# Designing a minibinder for a CC-NBS-LRR resistance protein

The target is a CC-NBS-LRR resistance protein of the IRL clade, possibly just one domain of it. Proteins of this family act as immune receptors in plants.

Target sequence: MKELNYTAILNIFLILIRLAKQVLKKNLNSLRNRFKGCAYNLLAELLKFLETHSVLDVLGSCHSEFVELLLDARNFGFDKDWLDSVERRAMFPDIQISQDAMQTLLDSKQQVTKEVEVLHLKIEILSQHVEDLKHQLTCSKAVLKNIIQQEAVLSALIGY

The site is helical, with a hydrophobic surface that includes target Leu10, Phe13, Leu31 and Phe35, bordered by charged side chains. The binder has 93 residues and three helices.

Starting design: MGRFVEALIELLQDAKEEIDDDDDDDDDDDEAKIVLELLIEAIRALRKLFKNIPEEAKNAKDPEERRELIRSYKELARSFRSALREFVEVLLD

Predicted complex (target, then binder):
């Protein structure tokens, strides 16, 4: 039954679209100019996005924002071939873009490699501390054993 | 589709307000405002409905029913988007 509700609302919408086309004929040029302004604002936002984000951003945290901007640009009617090329560059970068992404990956690899080395050194230092504590524990156990032996001697009953 | 739909709603609201500036006190102006008002509300309603369809598809228990709901949703959403693009093409040229 919910499917029937969607169909009925869509049919009413299509009728309203037809009626609205007739109503809007008087002011078409003014409306056209305003809508073109909205379209140019969207295009500016897309261009700003392209200037401020990397392929890695688009593949990750900014993926949904990019997809939405691109869809809006297509709906506003901007050039399909250009928008397709933008999409290809962001998703399947050319050799130059791939080289930039590779450099970013190599920089990240270098940073993580350094962090691994630091952790390895911390483990070595802590291992030395553990060995020192084991030695101290062994010595303290020996001292305690001697004290317990002395205590036993002093607490021994005089017998007979 | 978010910015496109908001721009269209704003455009229709501006168009409705411009009808009020007509010097002629005409019953056709009242009918025109009603048509635009209903269209704006229909756009808002359909936007909300398509937002909710993925949730209903997720909750469908039968995999065959779920596939059919997703297909039906895509068909209706495509029809909605196509009608909006066609409407805008008439407005722009």
């Amino acid at each position: 039954m919910k499917e029937l509700n969607y169909t009925a609302i869509l049919n009413i919408f299509l009728i309203l679209i037809r009626l609205a086309k007739q109503v809007l004929k008087k002011n078409l040029n003014s409306l056209r100019n305003r809508f073109k302004g909205c379209a140019y604002n969207l295009l500016a936002e897309l261009l700003k996005f392209l200037e401020t984000h990397s392929v890695l951003d688009v593949l990750g945290s900014c993926h949904s924002e990019f997809v939405e901007l691109l869809l809006d640009a297509r709906n506003f009617g901007f050039d399909k071939d250009w928008l397709d090329s933008v999409e290809r560059r962001a998703m399947f970068p050319d050799i130059q873009i791939s080289q930039d992404a590779m450099q970013t990956l190599l920089d990240s690899k270098q940073q993580v490699t350094k962090e691994v080395e630091v952790l390895h050194l911390k483990i070595e230092i802590l291992s030395q501390h553990v060995e020192d504590l084991k030695h101290q524990l062994t010595c303290s156990k020996a001292v305690l054993k001697n004290i317990i032996q002395q205590e036993a001697v002093l607490s021994a009953l005089i017998g007979y | 589709m978010g910015r496109f739909v908001e721009a269209l709603i704003e455009l229709l609201q501006d168009a409705k307000e411009e009808i009020d500036d007509d010097d002629d006190d005409d019953d056709d102006d009242d009918e025109a405002k009603i048509v635009l008002e209903l269209l704006i509300e229909a756009i808002r309603a359909l936007r909300k409905l398509f937002k909710n369809i993925p949730e209903e598809a997720k909750n469908a228990k039968d995999p065959e029913e779920r596939r059919e709901l997703i297909r039906s949703y895509k068909e209706l959403a495509r029809s909605f988007r196509s009608a909006l693009r066609e409407f805008v093409e008439v407005l722009l040229d």

All structures and binding changes here are computed, and none is confirmed by measurement. Each step makes swaps in the running best, the top binder so far, and only improvements are carried forward. Swapped residues are always the binder's.

## Step 1: Leu49Ala/Val90Leu

For the Leu49Ala/Val90Leu variant, we'd expect stronger binding than the starting design's. Val90, in helix 3, only grazes the target. The longer leucine packs against target Lys21 and Leu28, and its backbone hydrogen-bonds to Arg32. Ala49 still touches target Tyr6. Better reach at position 90 may explain the gain, though neither swap is tested alone. Both are kept.

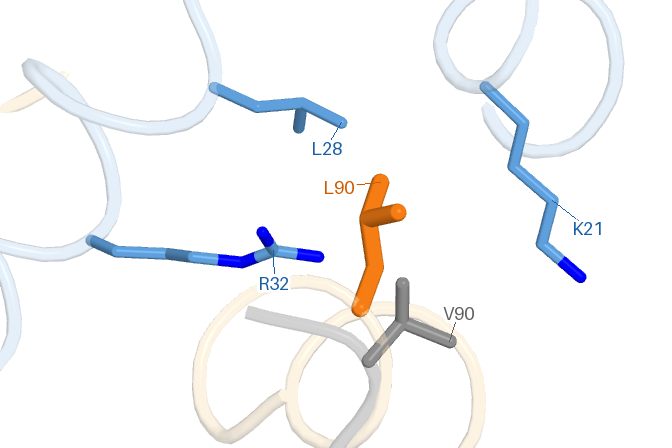
Val90Leu near target Lys21, Leu28 and Arg32 (blue), with the old side chain (gray) laid onto the new pose beside its replacement (orange). Each close-up shows one of several predicted models, with close polar atoms joined by dashes; the text counts only contacts that most of the models share.

## Step 2: Val88Tyr/Leu91Tyr

Val88Tyr/Leu91Tyr, when placed in the running best, is predicted to weaken binding sharply. Both original helix 3 residues rest on target Phe35, and Leu91 also meets Leu31. The variant yields no reliable bound structure; perhaps two bulky rings crowd this patch.

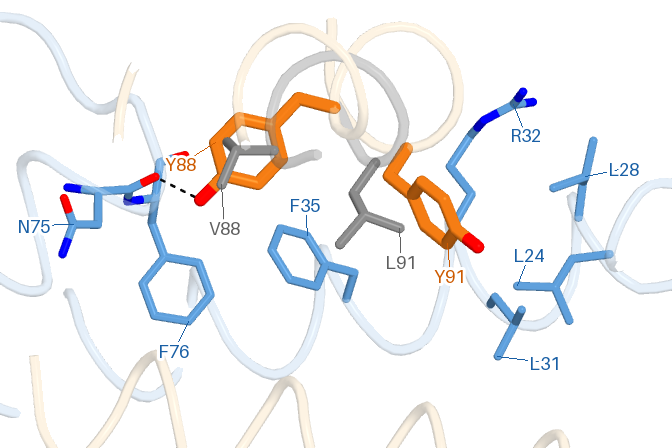
Val88Tyr/Leu91Tyr with target Leu31, Arg32 and Phe35.

## Step 3: Phe4Thr/Arg67Glu

The modelled complex with Phe4Thr/Arg67Glu is likely far looser than with the running best, and its arrangement is uncertain. Phe4, in helix 1, normally lies against target Phe35, Asn75 and Phe76, a surface that a small threonine could hardly cover. Arg67 has no lasting target contact, making position 4 the likelier cause.

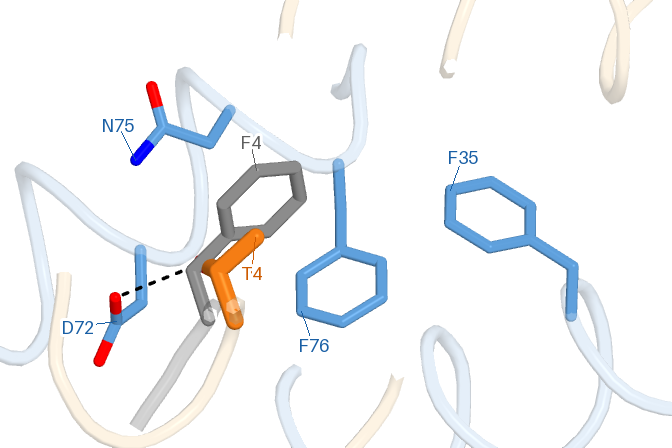
Phe4Thr with target Phe35, Asn75 and Phe76.

## Step 4: Ala32Leu/Glu64Ala

Here we examine Ala32Leu/Glu64Ala. Predicted binding is greatly diminished. Ala32, in helix 2, just brushes target Val23, Leu24 and Asn27, while Glu64 makes no consistent contact. Leucine may not fit, but without a dependable model of the complex, the contacts cannot settle it.

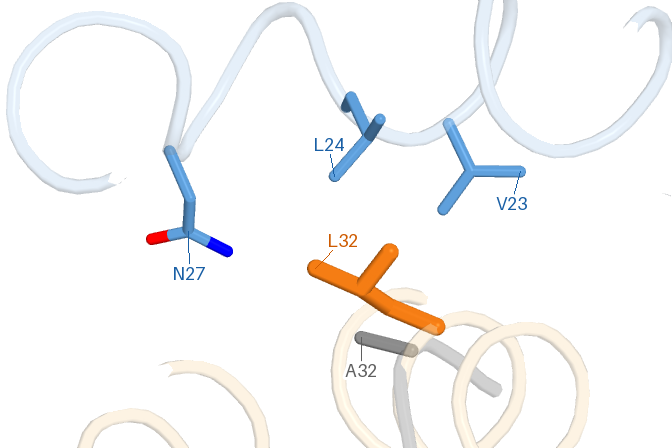
Ala32Leu with target Val23, Leu24 and Asn27.

## Step 5: Ala15Glu/Ala42Ser

With Ala15Glu/Ala42Ser, we'd expect stronger binding than the running best's. Ala15, in helix 1, touches only target Leu31. Glutamate retains that contact, hydrogen-bonds to target Asn27 and Ser30, and forms a salt bridge with Arg34 as binder Asp14 loses its own. Ser42 meets target Phe13 as alanine did, so the new polar network is the likelier benefit. Both swaps are kept.

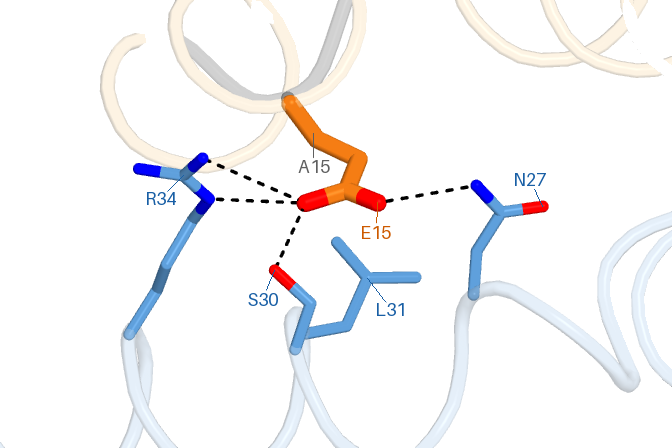
Ala15Glu with target Asn27, Ser30, Leu31 and Arg34.

## Step 6: Arg3Glu/Phe4Met

Introducing Arg3Glu/Phe4Met shifts predicted binding unfavorably. Arg3 forms a salt bridge with target Glu45, whereas glutamate puts negative charge beside both Glu45 and Asp72. Met4 still reaches target Asn75 and Phe76 but loses Phe35. Repulsion and poorer packing could both contribute.

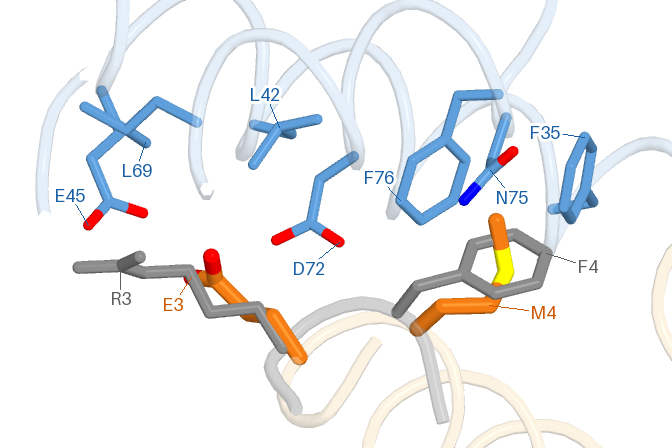
Arg3Glu/Phe4Met with target Phe35, Glu45, Asp72 and Phe76.

## Step 7: Leu39Phe/Leu90Asp

The binder bearing Leu39Phe/Leu90Asp likely forms a looser complex than the running best. In helix 2, Phe39 extends leucine's contacts with target Phe13 and Leu16 to Ile17 and Ala20. Asp90 gains a salt bridge with target Lys21 but loses the Leu28 packing and the backbone bond to Arg32. The added contacts apparently do not offset the costs.

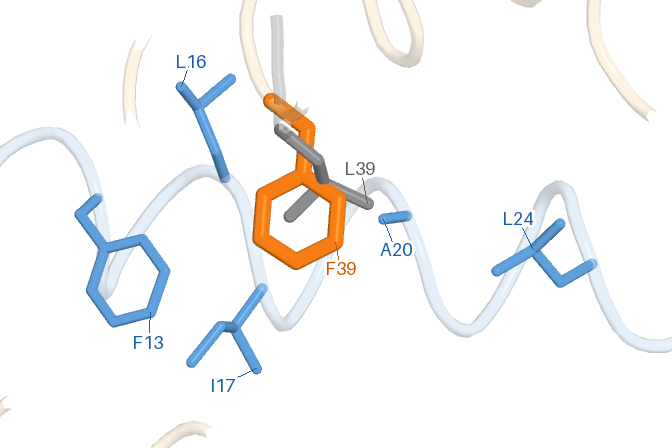
Leu39Phe with target Phe13, Leu16, Ile17 and Ala20.

## Step 8: Phe4Arg/Asp93Asn

Next comes Phe4Arg/Asp93Asn. Computed binding is greatly diminished. Arg4 forms salt bridges with target Glu45 and Asp72 and still touches Phe76, but leaves Phe35 and Asn75. At the binder's tail, Asn93 preserves a backbone bond to target Arg32. Exposed salt bridges compete with water and may be poor substitutes for aromatic packing.

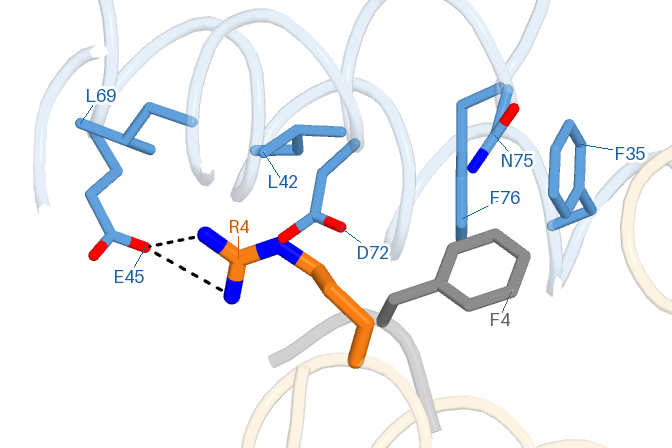
Phe4Arg with target Phe35, Glu45, Asp72 and Phe76.

## Step 9: Ile19His/Leu92Tyr

For Ile19His/Leu92Tyr, we'd expect much weaker binding than the running best's. Position 19 hardly meets the target either way. Tyr92, in the tail, keeps leucine's contact with target Phe35 and adds packing and a hydrogen bond at Phe76. However, binder Leu8 loses target Phe35, and binder Glu15 its bond to target Ser30. The ring may displace helix 1, though the contacts only partly explain such a drop.

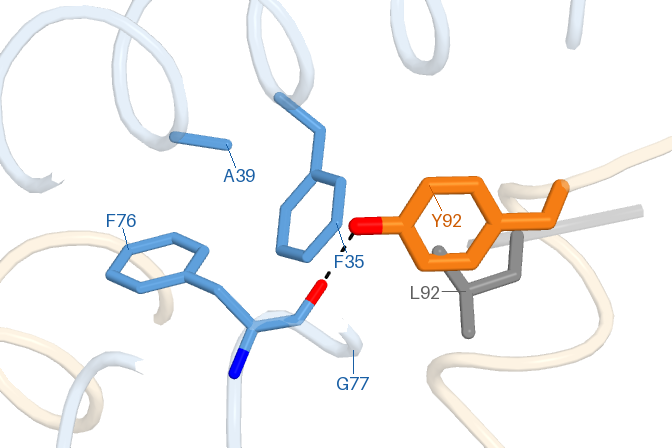
Leu92Tyr with target Phe35 and Phe76.

## Step 10: Leu76Phe/Ser79Arg

Leu76Phe/Ser79Arg, placed in the running best, shifts predicted binding favorably. In helix 3, binder Phe76 covers target Tyr6 and Leu10 as leucine did, but with a broader face. Arg79 retains serine's contact with target Leu10 and reaches far enough to hydrogen-bond to Asn11. Either could help, and both are kept.

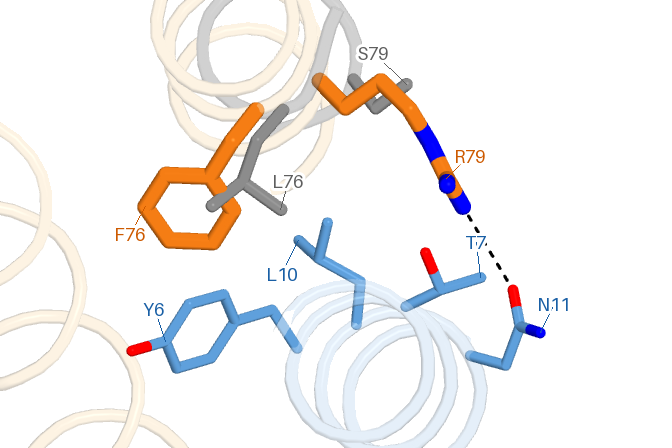
Leu76Phe/Ser79Arg with target Tyr6, Leu10 and Asn11.

## Step 11: Asp14Asn/Phe87Gln

The complex with Asp14Asn/Phe87Gln is predicted to be far looser than with the running best, and no trustworthy arrangement emerges. Phe87 normally covers target Phe13 and Ile17, hydrophobic partners ill suited to glutamine. Asn14 also removes a negative charge beside target Arg34, so both may cost something.

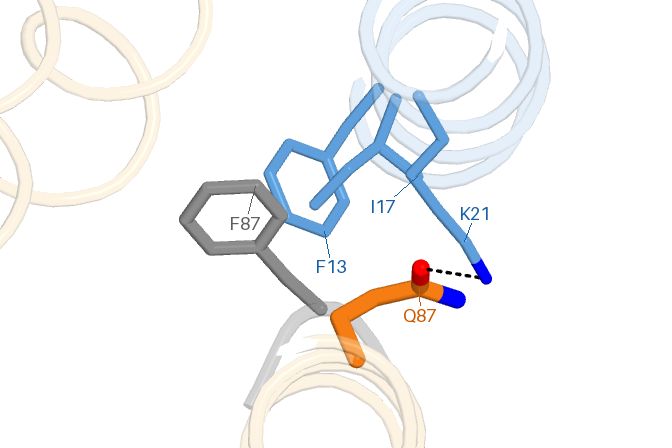
Phe87Gln with target Phe13, Ile17 and Lys21.

## Step 12: Ala7Arg/Leu11Ile

Here we examine Ala7Arg/Leu11Ile. Predicted binding is essentially unaffected. In helix 1, Arg7 stays on target Cys38 while adding Phe76 and a salt bridge with Glu45. Ile11 keeps target Arg34 and Phe35 and picks up Cys38. The new contacts bring no evident benefit, so the running best stands.

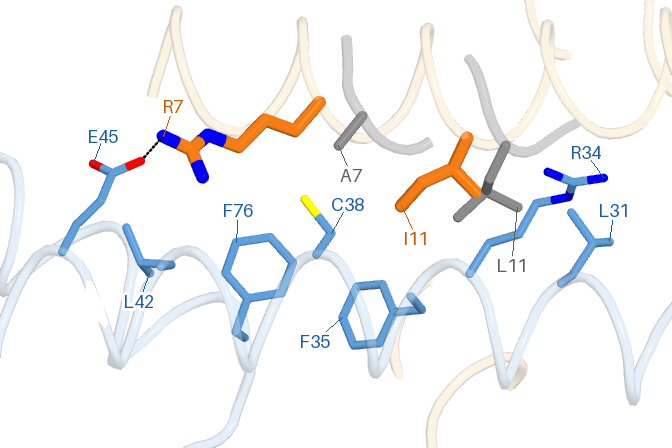
Ala7Arg/Leu11Ile with target Arg34, Phe35, Cys38, Glu45 and Phe76.

## Step 13: Ser72Tyr/Leu84Val

For Ser72Tyr/Leu84Val, we'd expect binding on par with the running best's. Ser72, in helix 3, hydrogen-bonds to target Glu3; tyrosine bonds to Glu3 and Thr7 and lies against Tyr6. The shorter Val84 nearly loses target Phe13, and binder Glu56 loses target Lys2. Gains and losses may cancel.

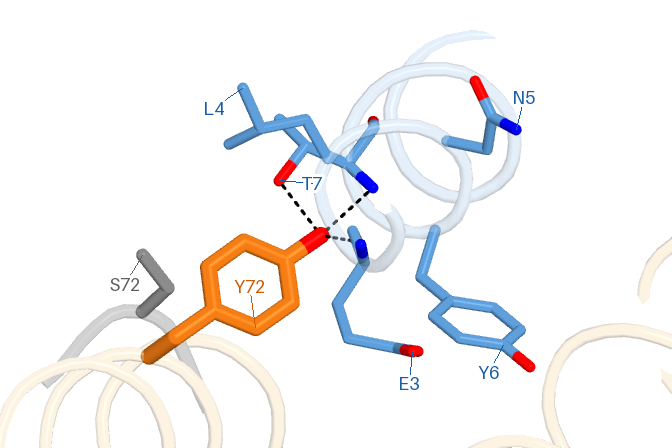
Ser72Tyr with target Glu3, Tyr6 and Thr7.

## Step 14: Asp14Glu/Ser72Glu

Adding Asp14Glu/Ser72Glu leaves predicted binding about where it was. The longer Glu14 turns a simple contact with target Arg34 into a salt bridge, while Glu72 trades a hydrogen bond to target Glu3 for like-charge proximity. These effects may balance, or both may be small.

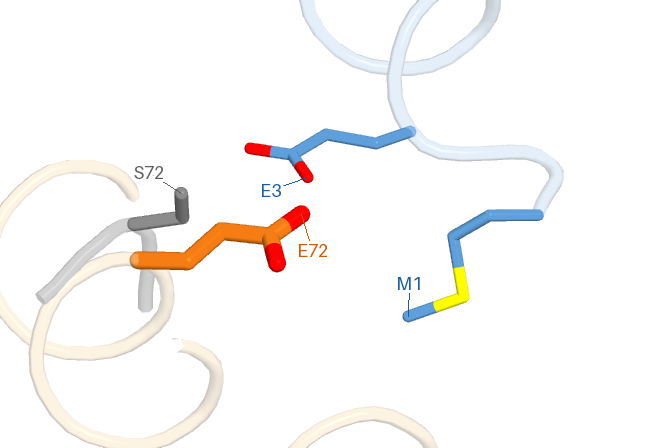
Ser72Glu with target Met1 and Glu3.

## Step 15: Leu39Tyr/Glu86Val

The complex with Leu39Tyr/Glu86Val is likely looser than with the running best. Tyr39 adds target Ile17 and Ala20 to leucine's partners and hydrogen-bonds to the target backbone. Val86 keeps target Ile17 and adds Leu14. Yet binder Leu46 and Leu84 both lose target Phe13, suggesting that a ring at 39 disturbs the surrounding fit.

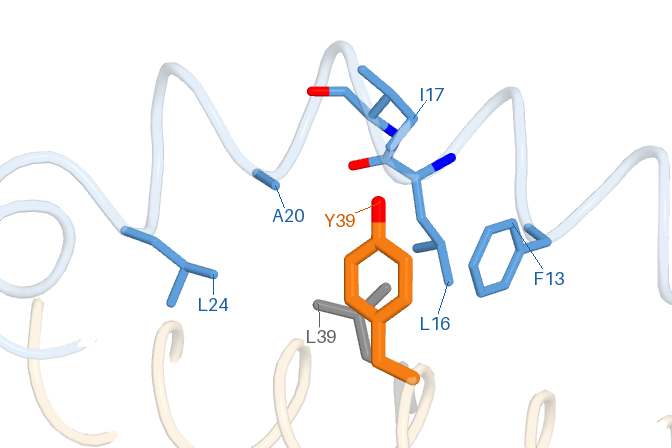
Leu39Tyr with target Phe13, Leu16, Ile17 and Ala20.

## Step 16: Arg3Tyr/Asp93Tyr

Now consider Arg3Tyr/Asp93Tyr. Computed binding is about the same. Tyr3 gives up salt bridges with target Glu45 and Asp72 but packs against Leu42, Asp72 and Phe76. Position 93 remains marginal to the interface. Packing can apparently stand in for charge pairing at position 3.

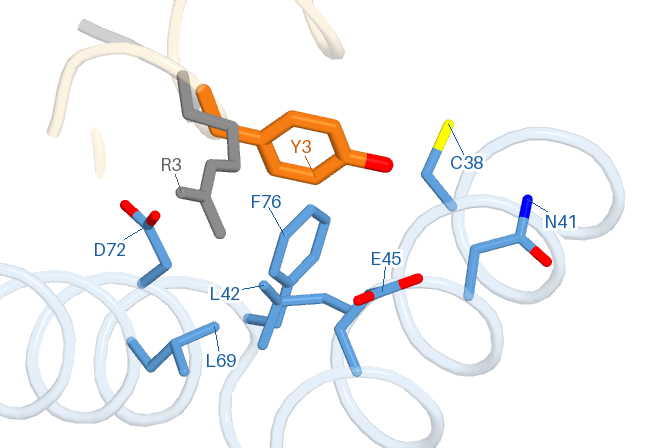
Arg3Tyr with target Leu42, Glu45, Asp72 and Phe76.

## Step 17: Leu12Phe/Asp26Gln

For Leu12Phe/Asp26Gln, we'd expect weaker binding than the running best's. Phe12, like leucine, only skims target Leu31. In the loop after helix 1, neutral Gln26 loses aspartate's salt bridge with target Lys26, a plausible cause of the decline.

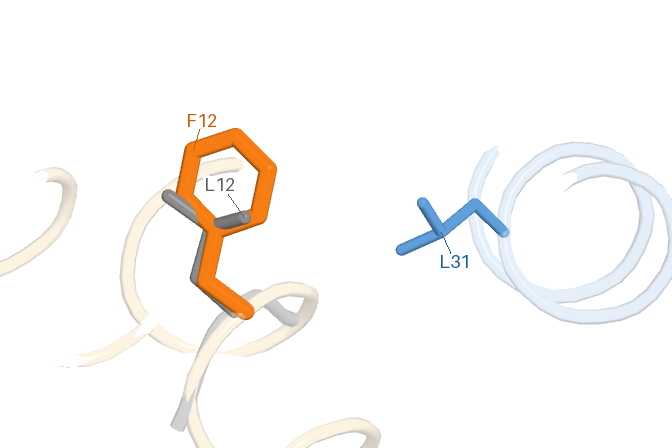
Leu12Phe with target Leu31.

## Step 18: Arg3Lys/Glu15His

Arg3Lys/Glu15His, placed in the running best, is predicted to weaken binding greatly. Lys3 keeps the salt bridge with target Glu45 but not Asp72. His15 still touches target Asn27 and Leu31, yet loses the hydrogen bonds to Asn27 and Ser30 and the salt bridge with Arg34. Since position 3 tolerates tyrosine, losing Glu15 is the likelier cause.

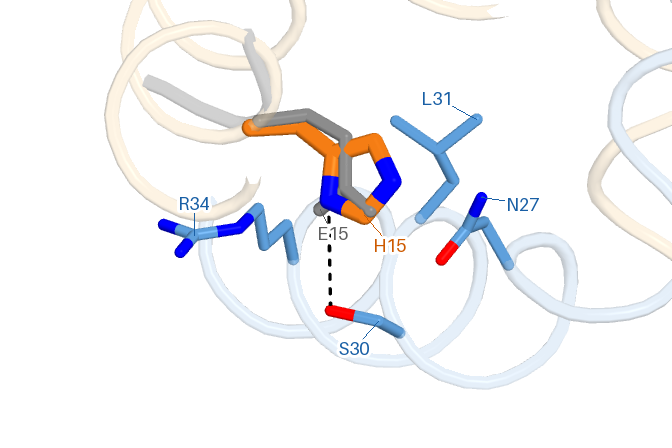
Glu15His with target Asn27, Ser30, Leu31 and Arg34.

## The final design

The best design overall comes from step 10 and carries Ala15Glu/Ala42Ser/Leu49Ala/Leu76Phe/Ser79Arg/Val90Leu. It is predicted to bind far better than the starting design, with a confidently modelled interface.

Final sequence: MGRFVEALIELLQDEKEEIDDDDDDDDDDDEAKIVLELLIESIRALRKAFKNIPEEAKNAKDPEERRELIRSYKEFARRFRSALREFVELLLD

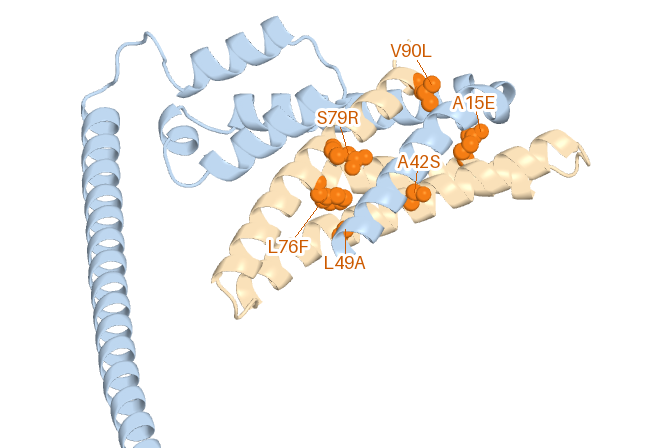
The whole final complex, with the target pale blue, the binder pale orange and side chains changed from the start as orange spheres.

## What this target wants from a binder

Because the swaps come in pairs, preferences at single positions are inferences. The predictions favor close hydrophobic packing in three areas. Around target Phe35, binder Phe4 supplies a ring, supported by aliphatic residues at 8, 11, 88, 91 and 92. Target Phe13 is covered by binder Leu39, Leu46 and Phe87, and target Tyr6 and Leu10 by binder Phe76. Leucine at 90 suits the surface by target Lys21.

At the edges, the predictions favor well-placed polar partners: binder Glu15 for target Asn27, Ser30 and Arg34; binder Asp26 for target Lys26; and binder Arg79 for target Asn11. Binder position 3 accepts arginine or tyrosine, while 7 and 72 appear flexible.

They disfavor replacing binder Phe4, Glu15 or Phe87, putting an acid at 3 or 90, enlarging Ala32, and adding rings at 39, 88, 91 or 92. Extra contacts alone do not reliably improve predicted binding, especially when existing ones are lost in exchange.